# A minibinder against a DUF3224 domain-containing protein

The starting design is a 76-residue minibinder that sits against a DUF3224 domain-containing protein from Eurotiales through two strands and a helix. All structures and effects of edits described here are inferred by computation, not measured.

Target sequence: MALDGLNASVTSSYQMIYLPAGPDFEKDGSAVFVFTDLVESEDFEGRKGSFMTQGTGKFDATTYRVEGTFEIVPRSGKGDLGELFKEGGNGSFSSDGSNPSQVNYRFVLP

Starting binder sequence: SREFELSAYTVLLLAIALARELAKELNGDGEYAVRVNFEVTYPLGPNGDEDDEDIIKELEEAVEEILKARKERRKQ

The two are predicted to dock like this:
């Protein structure tokens, strides 16, 4: 009777480009960005280990919302979790519709 | 195919927002693009556990101190 959870720790490295207002963004200080994530877990549905992602996204200073899309990089991980995503995957994140500080992630196997 | 859904609660968006405030202070009038690089570690969870409030508070206080000190130095 193992209690499986779904938890992780993410170390994100972001390169942000904050822009003046213009055709794509109404308000100064909106941004486009690229990032890499190292995702580590002791209990990713019972799996331990890590995988990495790389992606791009944007931040809208008018709405204070963030969104991004990424690939899960094949063979980037360790342990059972690395084996789960050994062939990669993809995903996205976006600001929650109700909780303004919450960002929802989705990781998808190929 | 299988999908996994997890959430971050405050630290990621806070980091992006604080970097924006610092970028605004450095740019002044907003005529130029500003690059900011940062690294941040935060949890993801399925059940809505929030980030550590103490860490969030420390980050907010540190940025406020920097911005206040900069504003005081600009006063003559």
């Amino acid at each position: 009777m193992a209690l499986d959870g779904l938890n992780a720790s993410v170390t994100s490295s972001y390169q942000m480009i904050y822009l003046p207002a213009g055709p794509d963004f109404e308000k100064d200080g909106s941004a486009v960005f690229v990032f890499t994530d190292l995702v580590e877990s002791e209990d990713f549905e019972g799996r331990k280990g890590s995988f990495m992602t790389q992606g791009t996204g944007k931040f809208d200073a008018t709405t204070y919302r963030v969104e991004g899309t990424f690939e899960i990089v094949p063979r980037s991980g360790k342990g059972d979790l690395g084996e789960l995503f050994k062939e990669g995957g993809n995903g996205s994140f976006s600001s929650d519709g109700s909780n303004p500080s919450q960002v929802n992630y989705r990781f998808v196997l190929p | 195919s299988r999908e996994f859904e997890l959430s971050a609660y405050t630290v990621l968006l806070l980091a992006i927002a604080l970097a924006r405030e610092l970028a605004k202070e450095l740019n002044g009038d907003g005529e130029y693009a500003v690059r900011v690089n940062f690294e941040v570690t935060y949890p993801l969870g399925p059940n809505g556990d929030e980030d550590d409030e103490d860490i969030i508070k420390e980050l907010e206080e540190a940025v406020e101190e920097i911005l206040k000190a900069r504003k005081e130095r600009r006063k003559q």

The binder's first strand pairs backbone to backbone with the target's Val103 to Leu109, and its second with the target's Ala8 to Tyr18. Its first helix lies against target Tyr14, Met16, Tyr18, Phe59 and Tyr64. Each variant is made from, and compared with, the best design so far, called the template. Edits are always to the binder.

## The helices and the second strand

Assuming the Ile16→Met variant were built, would it beat the template at binding the target? Probably not; it is predicted to fall short. In the first helix, Ile16 rests on target Met16, Phe59 and Val66. Methionine keeps these partners and also reaches target Tyr14 and Phe33, while the binder's Arg20 loses a hydrogen bond to target Gly29. A compact, branched side chain may suit this hydrophobic patch better than a long, flexible one.

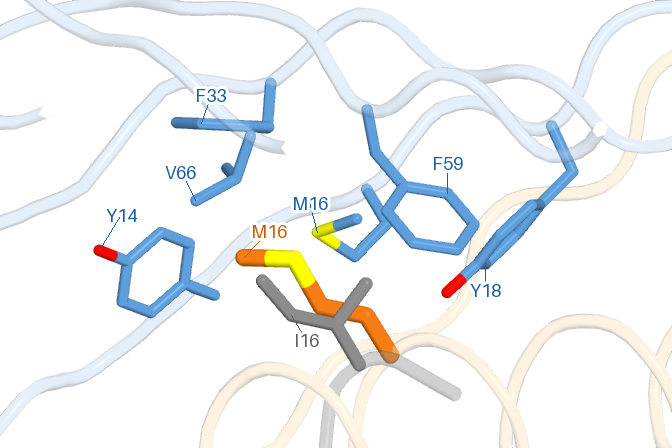
Ile16→Met among target Tyr14, Met16, Phe33, Phe59 and Val66, with the old side chain gray, the new one orange and target residues blue. Throughout, dashed lines are the polar contacts of just the one model drawn; the text goes by what most predictions agree on, which may be fewer bonds.

Would the variant with Arg35→Gln and Glu60→Asp bind more weakly than the template, or more strongly? More strongly, the prediction says. On the second strand, Arg35 only brushes target Gln15, Met16 and Ile17, and glutamine stays just as peripheral. In the second helix, Glu60 has no steady partner, whereas the shorter aspartate hydrogen-bonds to target Ser101. The binder's Arg20 also no longer sits close to the like-charged target Lys27. Neither edit can be credited alone, and both carry forward.

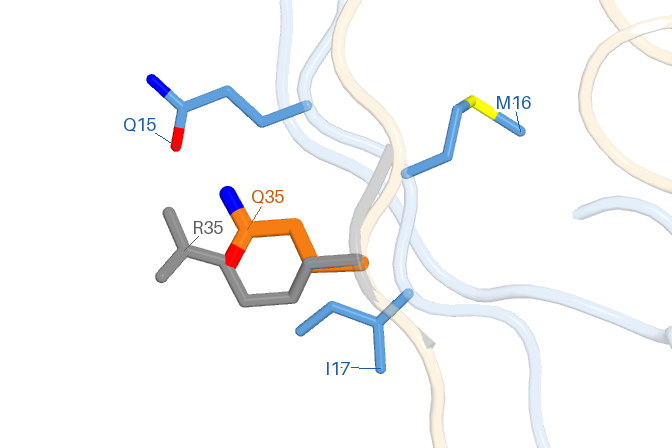
Arg35→Gln beside target Gln15, Met16 and Ile17.

## The first strand, the loop after it and neighboring sites

Does the Glu5→Leu variant outperform the template at binding? No, they are expected to perform alike. Glu5, on the first strand, lies loosely near target Leu6, Tyr105 and Arg106. Leucine settles against Arg106, but gives up a negative charge beside that positive residue, so the effects may cancel. The template keeps glutamate.

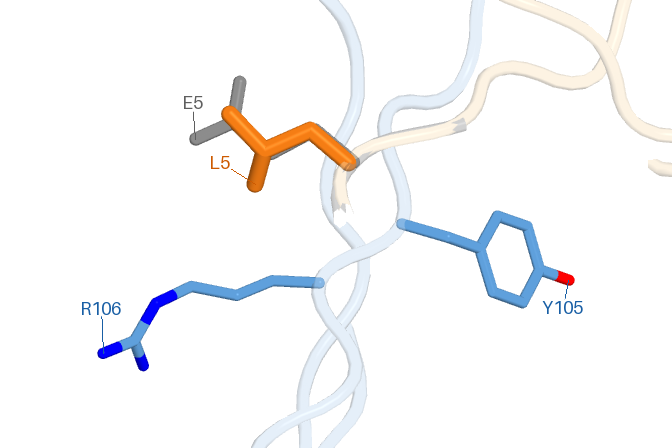
Glu5→Leu near target Tyr105 and Arg106.

Could Tyr9→Gly give the binder a tighter hold on the target? Yes, the computed hold is tighter. Tyr9, in the loop after the first strand, only grazes target Ser101 in the template, and glycine lightly touches Ser101, Gln102 and Val103. Elsewhere, the binder's Phe4 gains packing on target Leu109. Removing a mostly idle ring and freeing the backbone may help the strand settle. Gly9 joins the template.

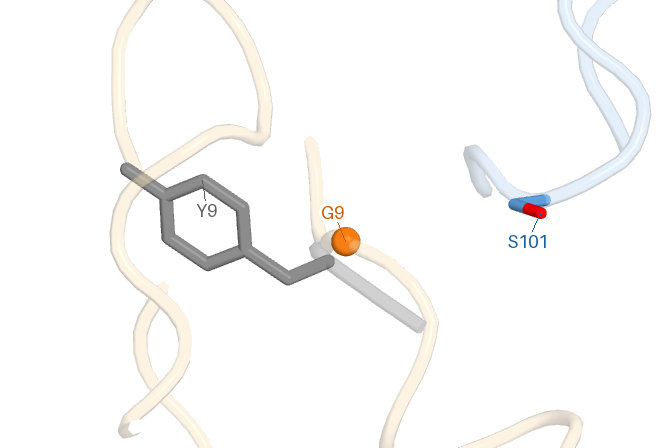
Tyr9→Gly next to target Ser101.

Does the variant with Ile16→Met and Tyr42→Trp enhance binding? No, it sharply reduces predicted binding. Tyr42, on the second strand, lies on target Val10 and Tyr105 and hydrogen-bonds to Ser12 and Tyr105. Tryptophan lacks the hydroxyl and loses the Tyr105 bond. The binder's Met16 again reaches target Tyr14 and Phe33, now without touching Val66. Methionine was already unfavorable on an earlier template, so both edits may contribute.

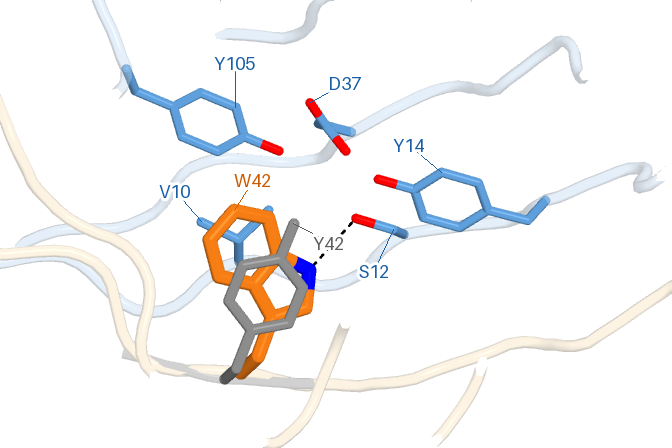
Tyr42→Trp among target Val10, Ser12, Tyr14, Asp37 and Tyr105.

If Glu5→Leu were built into the template that now carries Gly9, would it beat that template? Probably not; the model has it falling short. As before, a loosely placed glutamate gives way to a leucine resting on target Arg106. The contacts do not explain why the result differs this time, but in neither setting does the added packing bring a gain.

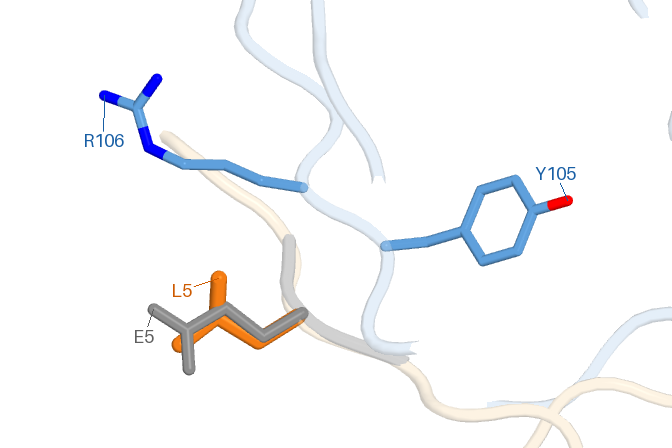
Glu5→Leu beside target Tyr105 and Arg106.

Would the Leu6→Trp variant bind more weakly or more strongly? Much more weakly, by prediction. The binder's Leu6, on the first strand, nestles against the target's Leu6, Asn7, Phe44 and Phe107. Tryptophan keeps the phenylalanines and reaches target Phe51, but leaves Leu6 and Asn7. The binder's Tyr42 also stops packing on target Tyr105. The large ring probably does not fit a site suited to leucine.

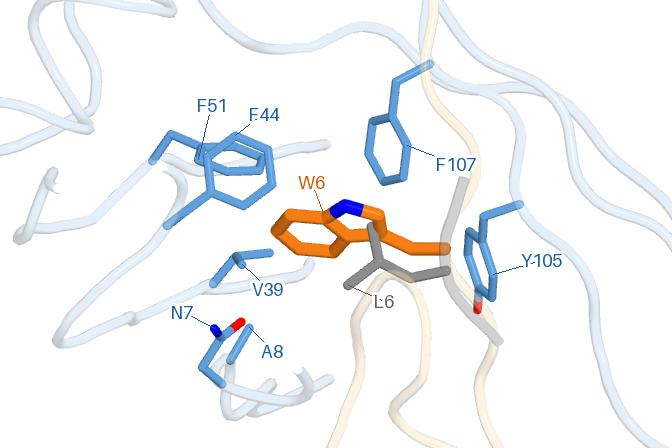
Leu6→Trp among target Asn7, Phe44, Phe51, Tyr105 and Phe107.

## Along the second strand

Does the Glu39→Thr variant outperform the template? No, it is modelled to underperform. Glu39 lies across target Thr11, whereas the shorter threonine hydrogen-bonds to target Ser13 instead. Farther off, the binder's Arg20 loses its bond to target Tyr64. The new polar contact may be a poor substitute for the long side chain's cover of Thr11.

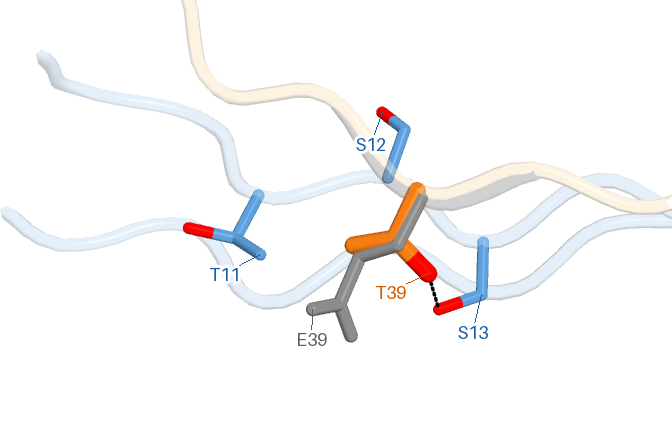
Glu39→Thr facing target Thr11, Ser12 and Ser13.

Could Val40→Met tighten the binder's hold? No, the predicted hold stays similar. Val40 pairs with target Ser12 through its backbone, and methionine does the same without adding a side-chain contact. Such pairing can survive a change of side chain, which may explain the tolerance. The template keeps valine.

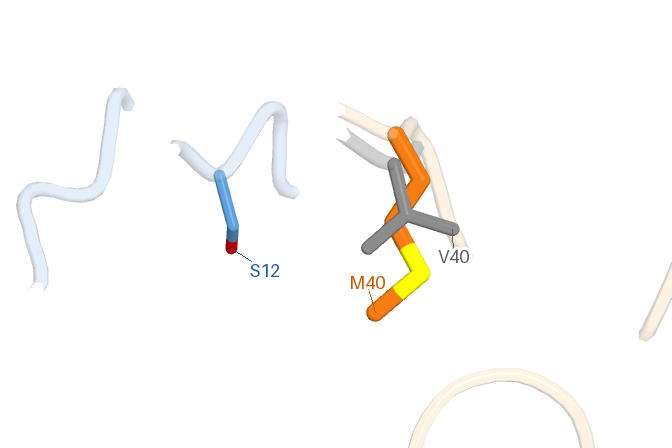
Val40→Met opposite target Ser12.

## The first helix and both strand pairings

Does the Ala17→Met variant enhance binding? No, computed binding is about the same. Ala17, in the first helix, touches target Tyr64, while methionine finds no lasting partner. The binder's Arg20 also loses its contacts with target Ala61 and Tyr64. This edge of the interface seems forgiving, and the edit is not kept.

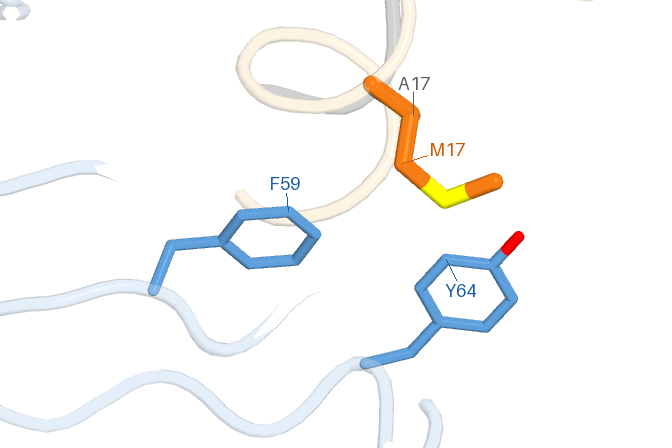
Ala17→Met near target Phe59 and Tyr64.

Assuming the Phe4→Val variant were built, would it beat the template? Probably not; weaker binding is expected. Phe4, on the first strand, fills a pocket lined by target Phe44, Glu45, Leu84, Phe85, Phe107 and Leu109. Valine preserves the backbone pairing but no longer packs on Leu84, Phe85 or Phe107. A new salt bridge from the binder's Glu5 to target Arg106 apparently cannot make up for an underfilled pocket.

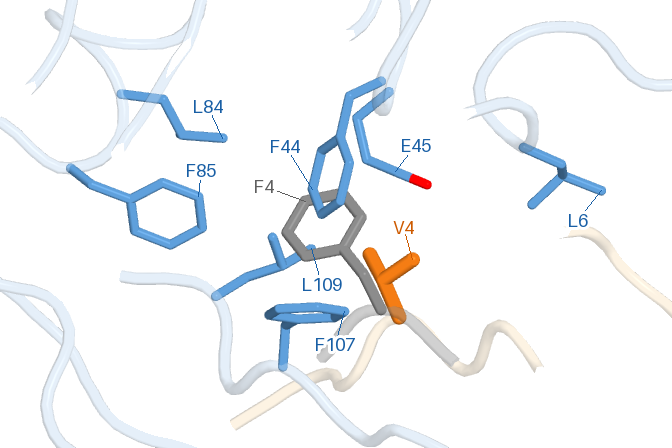
Phe4→Val among target Phe44, Glu45, Leu84, Phe85, Phe107 and Leu109.

Would the variant with Ala23→Leu and Ala33→Val bind more weakly or more strongly? Far more weakly, according to the model. Position 23, in the first helix, rests on target Tyr18 with either side chain. Position 33, in a loop, skims the target's Ile17 to Pro20, and valine drops the light touch on Leu19. The binder's Arg20 loses its backbone hydrogen bond to Tyr18. Added bulk may crowd this region, though the edits cannot be separated.

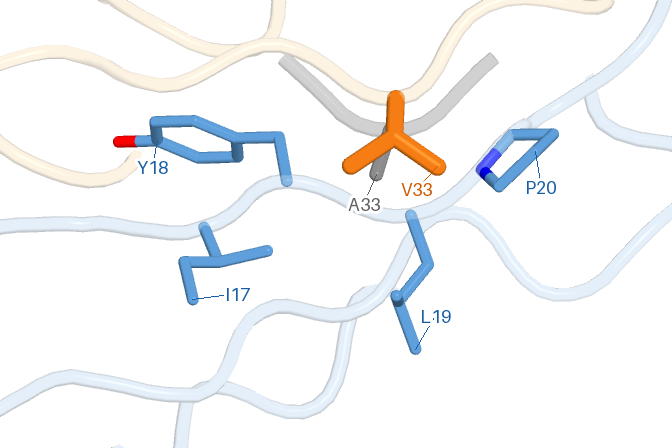
Ala33→Val alongside target Ile17, Tyr18, Leu19 and Pro20.

Does the Ala17→Ser variant outperform the template? No, their predicted binding is alike. Serine keeps alanine's contact with target Tyr64 and adds a hydrogen bond to it. That bond may simply replace one with water, and the result fits the tolerance seen with methionine. Alanine stays.

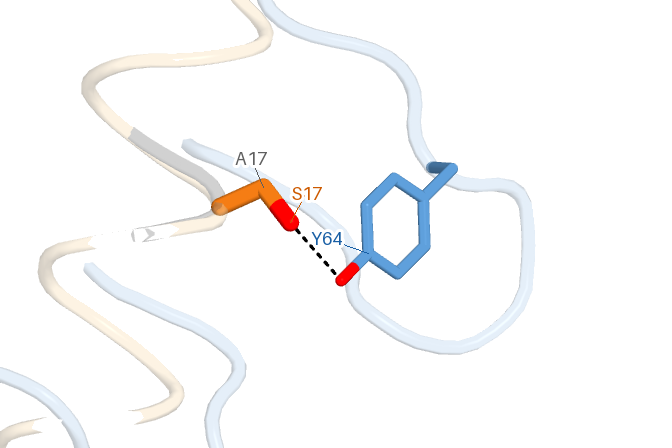
Ala17→Ser against target Tyr64.

Could Val40→Met together with Tyr42→Trp give a tighter hold? No, the modelled hold is much looser. The binder's Met40 keeps its backbone pairing with target Ser12. Trp42 lies on target Val10, Ser12 and Tyr14, but has neither tyrosine's side-chain hydrogen bonds nor its packing on Tyr105. Since Met40 alone is neutral, tryptophan is the likelier cause, although it is never tested by itself.

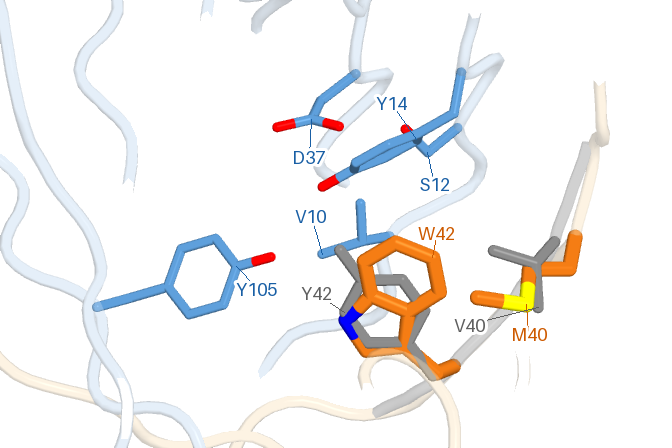
Tyr42→Trp and Val40→Met with target Val10, Ser12, Tyr14, Asp37 and Tyr105.

Does the variant with Gly9→Ser and Phe38→His enhance binding? No, it is predicted to reduce binding greatly. Serine loses the glycine loop's light contact with target Ser101 to Val103. On the second strand, histidine keeps phenylalanine's partners, target Tyr14 and Met16, but puts a polar ring on a hydrophobic surface. The binder's Leu12 also leaves target Tyr14, and its Arg2 loses a salt bridge to target Glu45. A stiffer loop, the polar ring or both could be responsible.

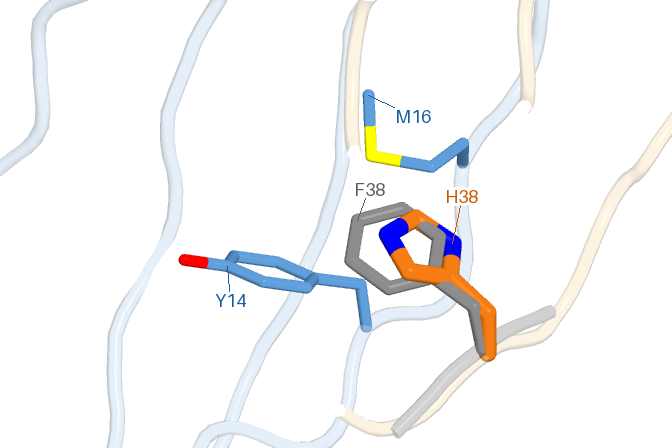
Phe38→His against target Tyr14 and Met16.

If the variant with Phe4→Val and Ser7→Asn were built, would it beat the template? Probably not; its computed binding falls short. Valine now packs only on target Phe107 and Leu109, again missing Leu84 and Phe85. Farther along the first strand, asparagine keeps serine's hydrogen bonds to target Gln102 and Asn104 but not its packing on Gln102. Valine alone costs a similar amount, so the underfilled pocket could account for the result.

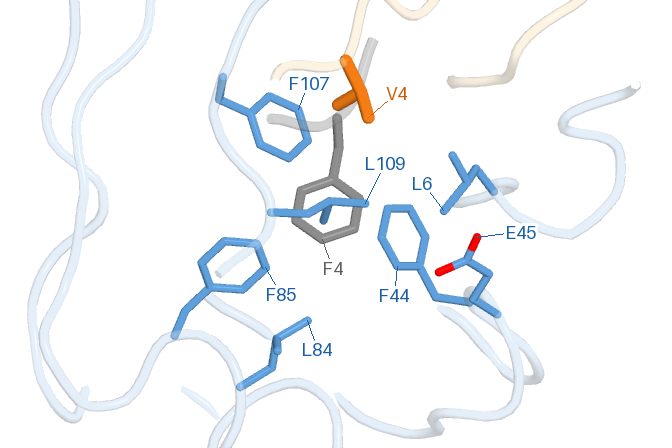
Phe4→Val with target Phe44, Glu45, Leu84, Phe85, Phe107 and Leu109.

Would the Leu13→Val variant bind more weakly or more strongly? Probably neither; the predictions are roughly equal. Leu13, in the first helix, leans on target Phe59, while the shorter valine only brushes Tyr64, Val66 and Val103. A new backbone hydrogen bond from the binder's Thr10 to target Ser101 may offset the lost packing. The template keeps leucine.

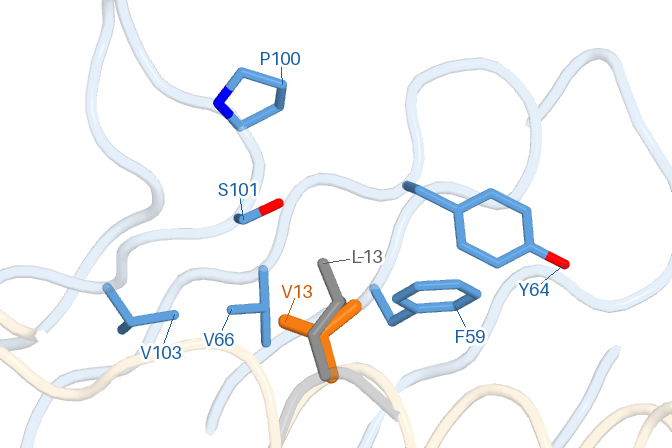
Leu13→Val near target Phe59, Tyr64, Val66, Ser101 and Val103.

Does the Leu12→Phe variant outperform the template? No, it is expected to bind less well. Leu12, also in the first helix, sits on target Tyr14. Phenylalanine extends to target Val66, Phe93, Val103 and Tyr105 as well, while the binder's Ile16 loses touch with Val66. The larger ring may shift the helix out of its best position, so wider contact need not mean a better fit.

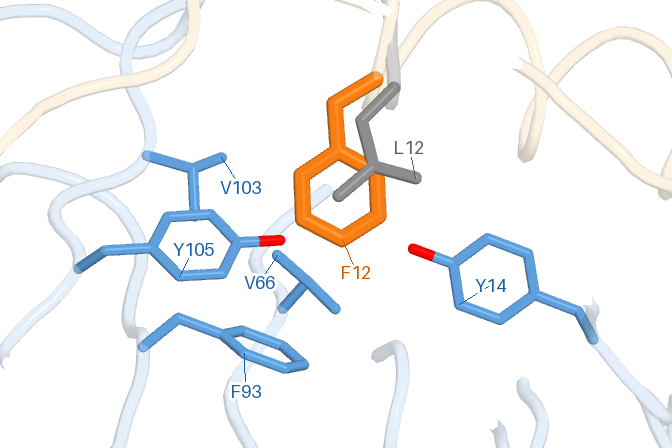
Leu12→Phe among target Tyr14, Val66, Phe93, Val103 and Tyr105.

Could Asn37→Gln together with Val40→Met give a tighter hold? No, the predicted hold is far looser. On the second strand, Asn37 packs against target Gln15, whereas the longer glutamine only grazes Tyr14 and Gln15. The binder's Met40 keeps its backbone pairing and now touches target Tyr14. Its neutrality alone points to glutamine or to the combination, but these small contact changes do not explain so large a drop.

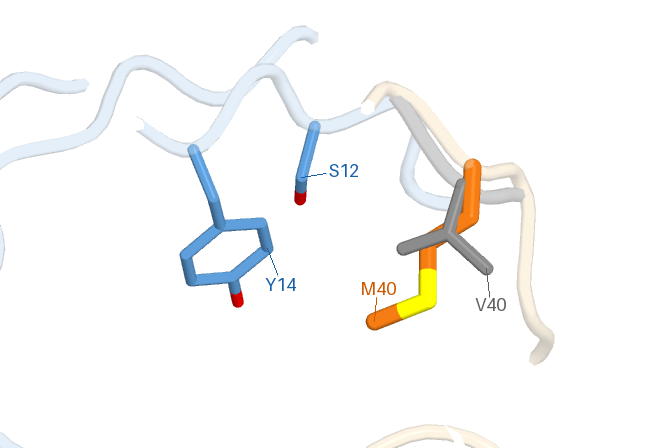
Val40→Met beside target Ser12 and Tyr14.

## What the target wants from a binder

The best design carries Tyr9→Gly, Arg35→Gln and Glu60→Asp. It is predicted to bind better than the starting design, with a confidently modelled interface, although Asp60's hydrogen bond to target Ser101 does not persist in it.

Final binder sequence: SREFELSAGTVLLLAIALARELAKELNGDGEYAVQVNFEVTYPLGPNGDEDDEDIIKELDEAVEEILKARKERRKQ

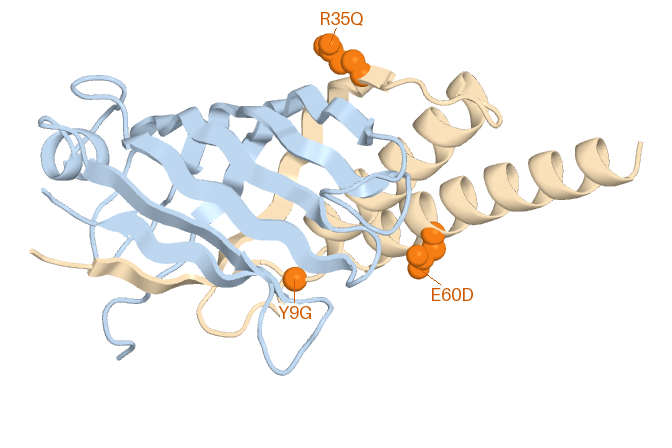
The whole final complex, with the target pale blue, the binder pale orange and the side chains that differ from the start as orange spheres.

The predictions favor a binder that pairs a strand with each of the two target segments and lays closely fitted hydrophobic side chains between and beside them. On the first strand, they favor phenylalanine at binder position 4, reaching target Leu84 and Phe85, and leucine at 6, against target Phe44 and Phe107. Glutamate is the safer choice at 5, and glycine is preferred in the loop at 9.

In the first helix, the preferred residues are leucine at 12, on target Tyr14, and isoleucine at 16, on target Met16, Phe59 and Val66. On the second strand, the predictions favor glutamate at 39, over target Thr11. Evidence from paired edits also supports tyrosine at 42, hydrogen-bonded to target Ser12 and Tyr105, along with Asn37 and Phe38, small residues at 23 and 33, and Gln35 together with Asp60. Binder positions 13, 17 and 40 tolerate the single edits tried, without gain.

The predictions count against shrinking Phe4, enlarging Leu6 or Leu12, putting methionine at 16 and, less directly, putting tryptophan at 42. On this target, an added contact seems worth little unless the side chain also fits its site.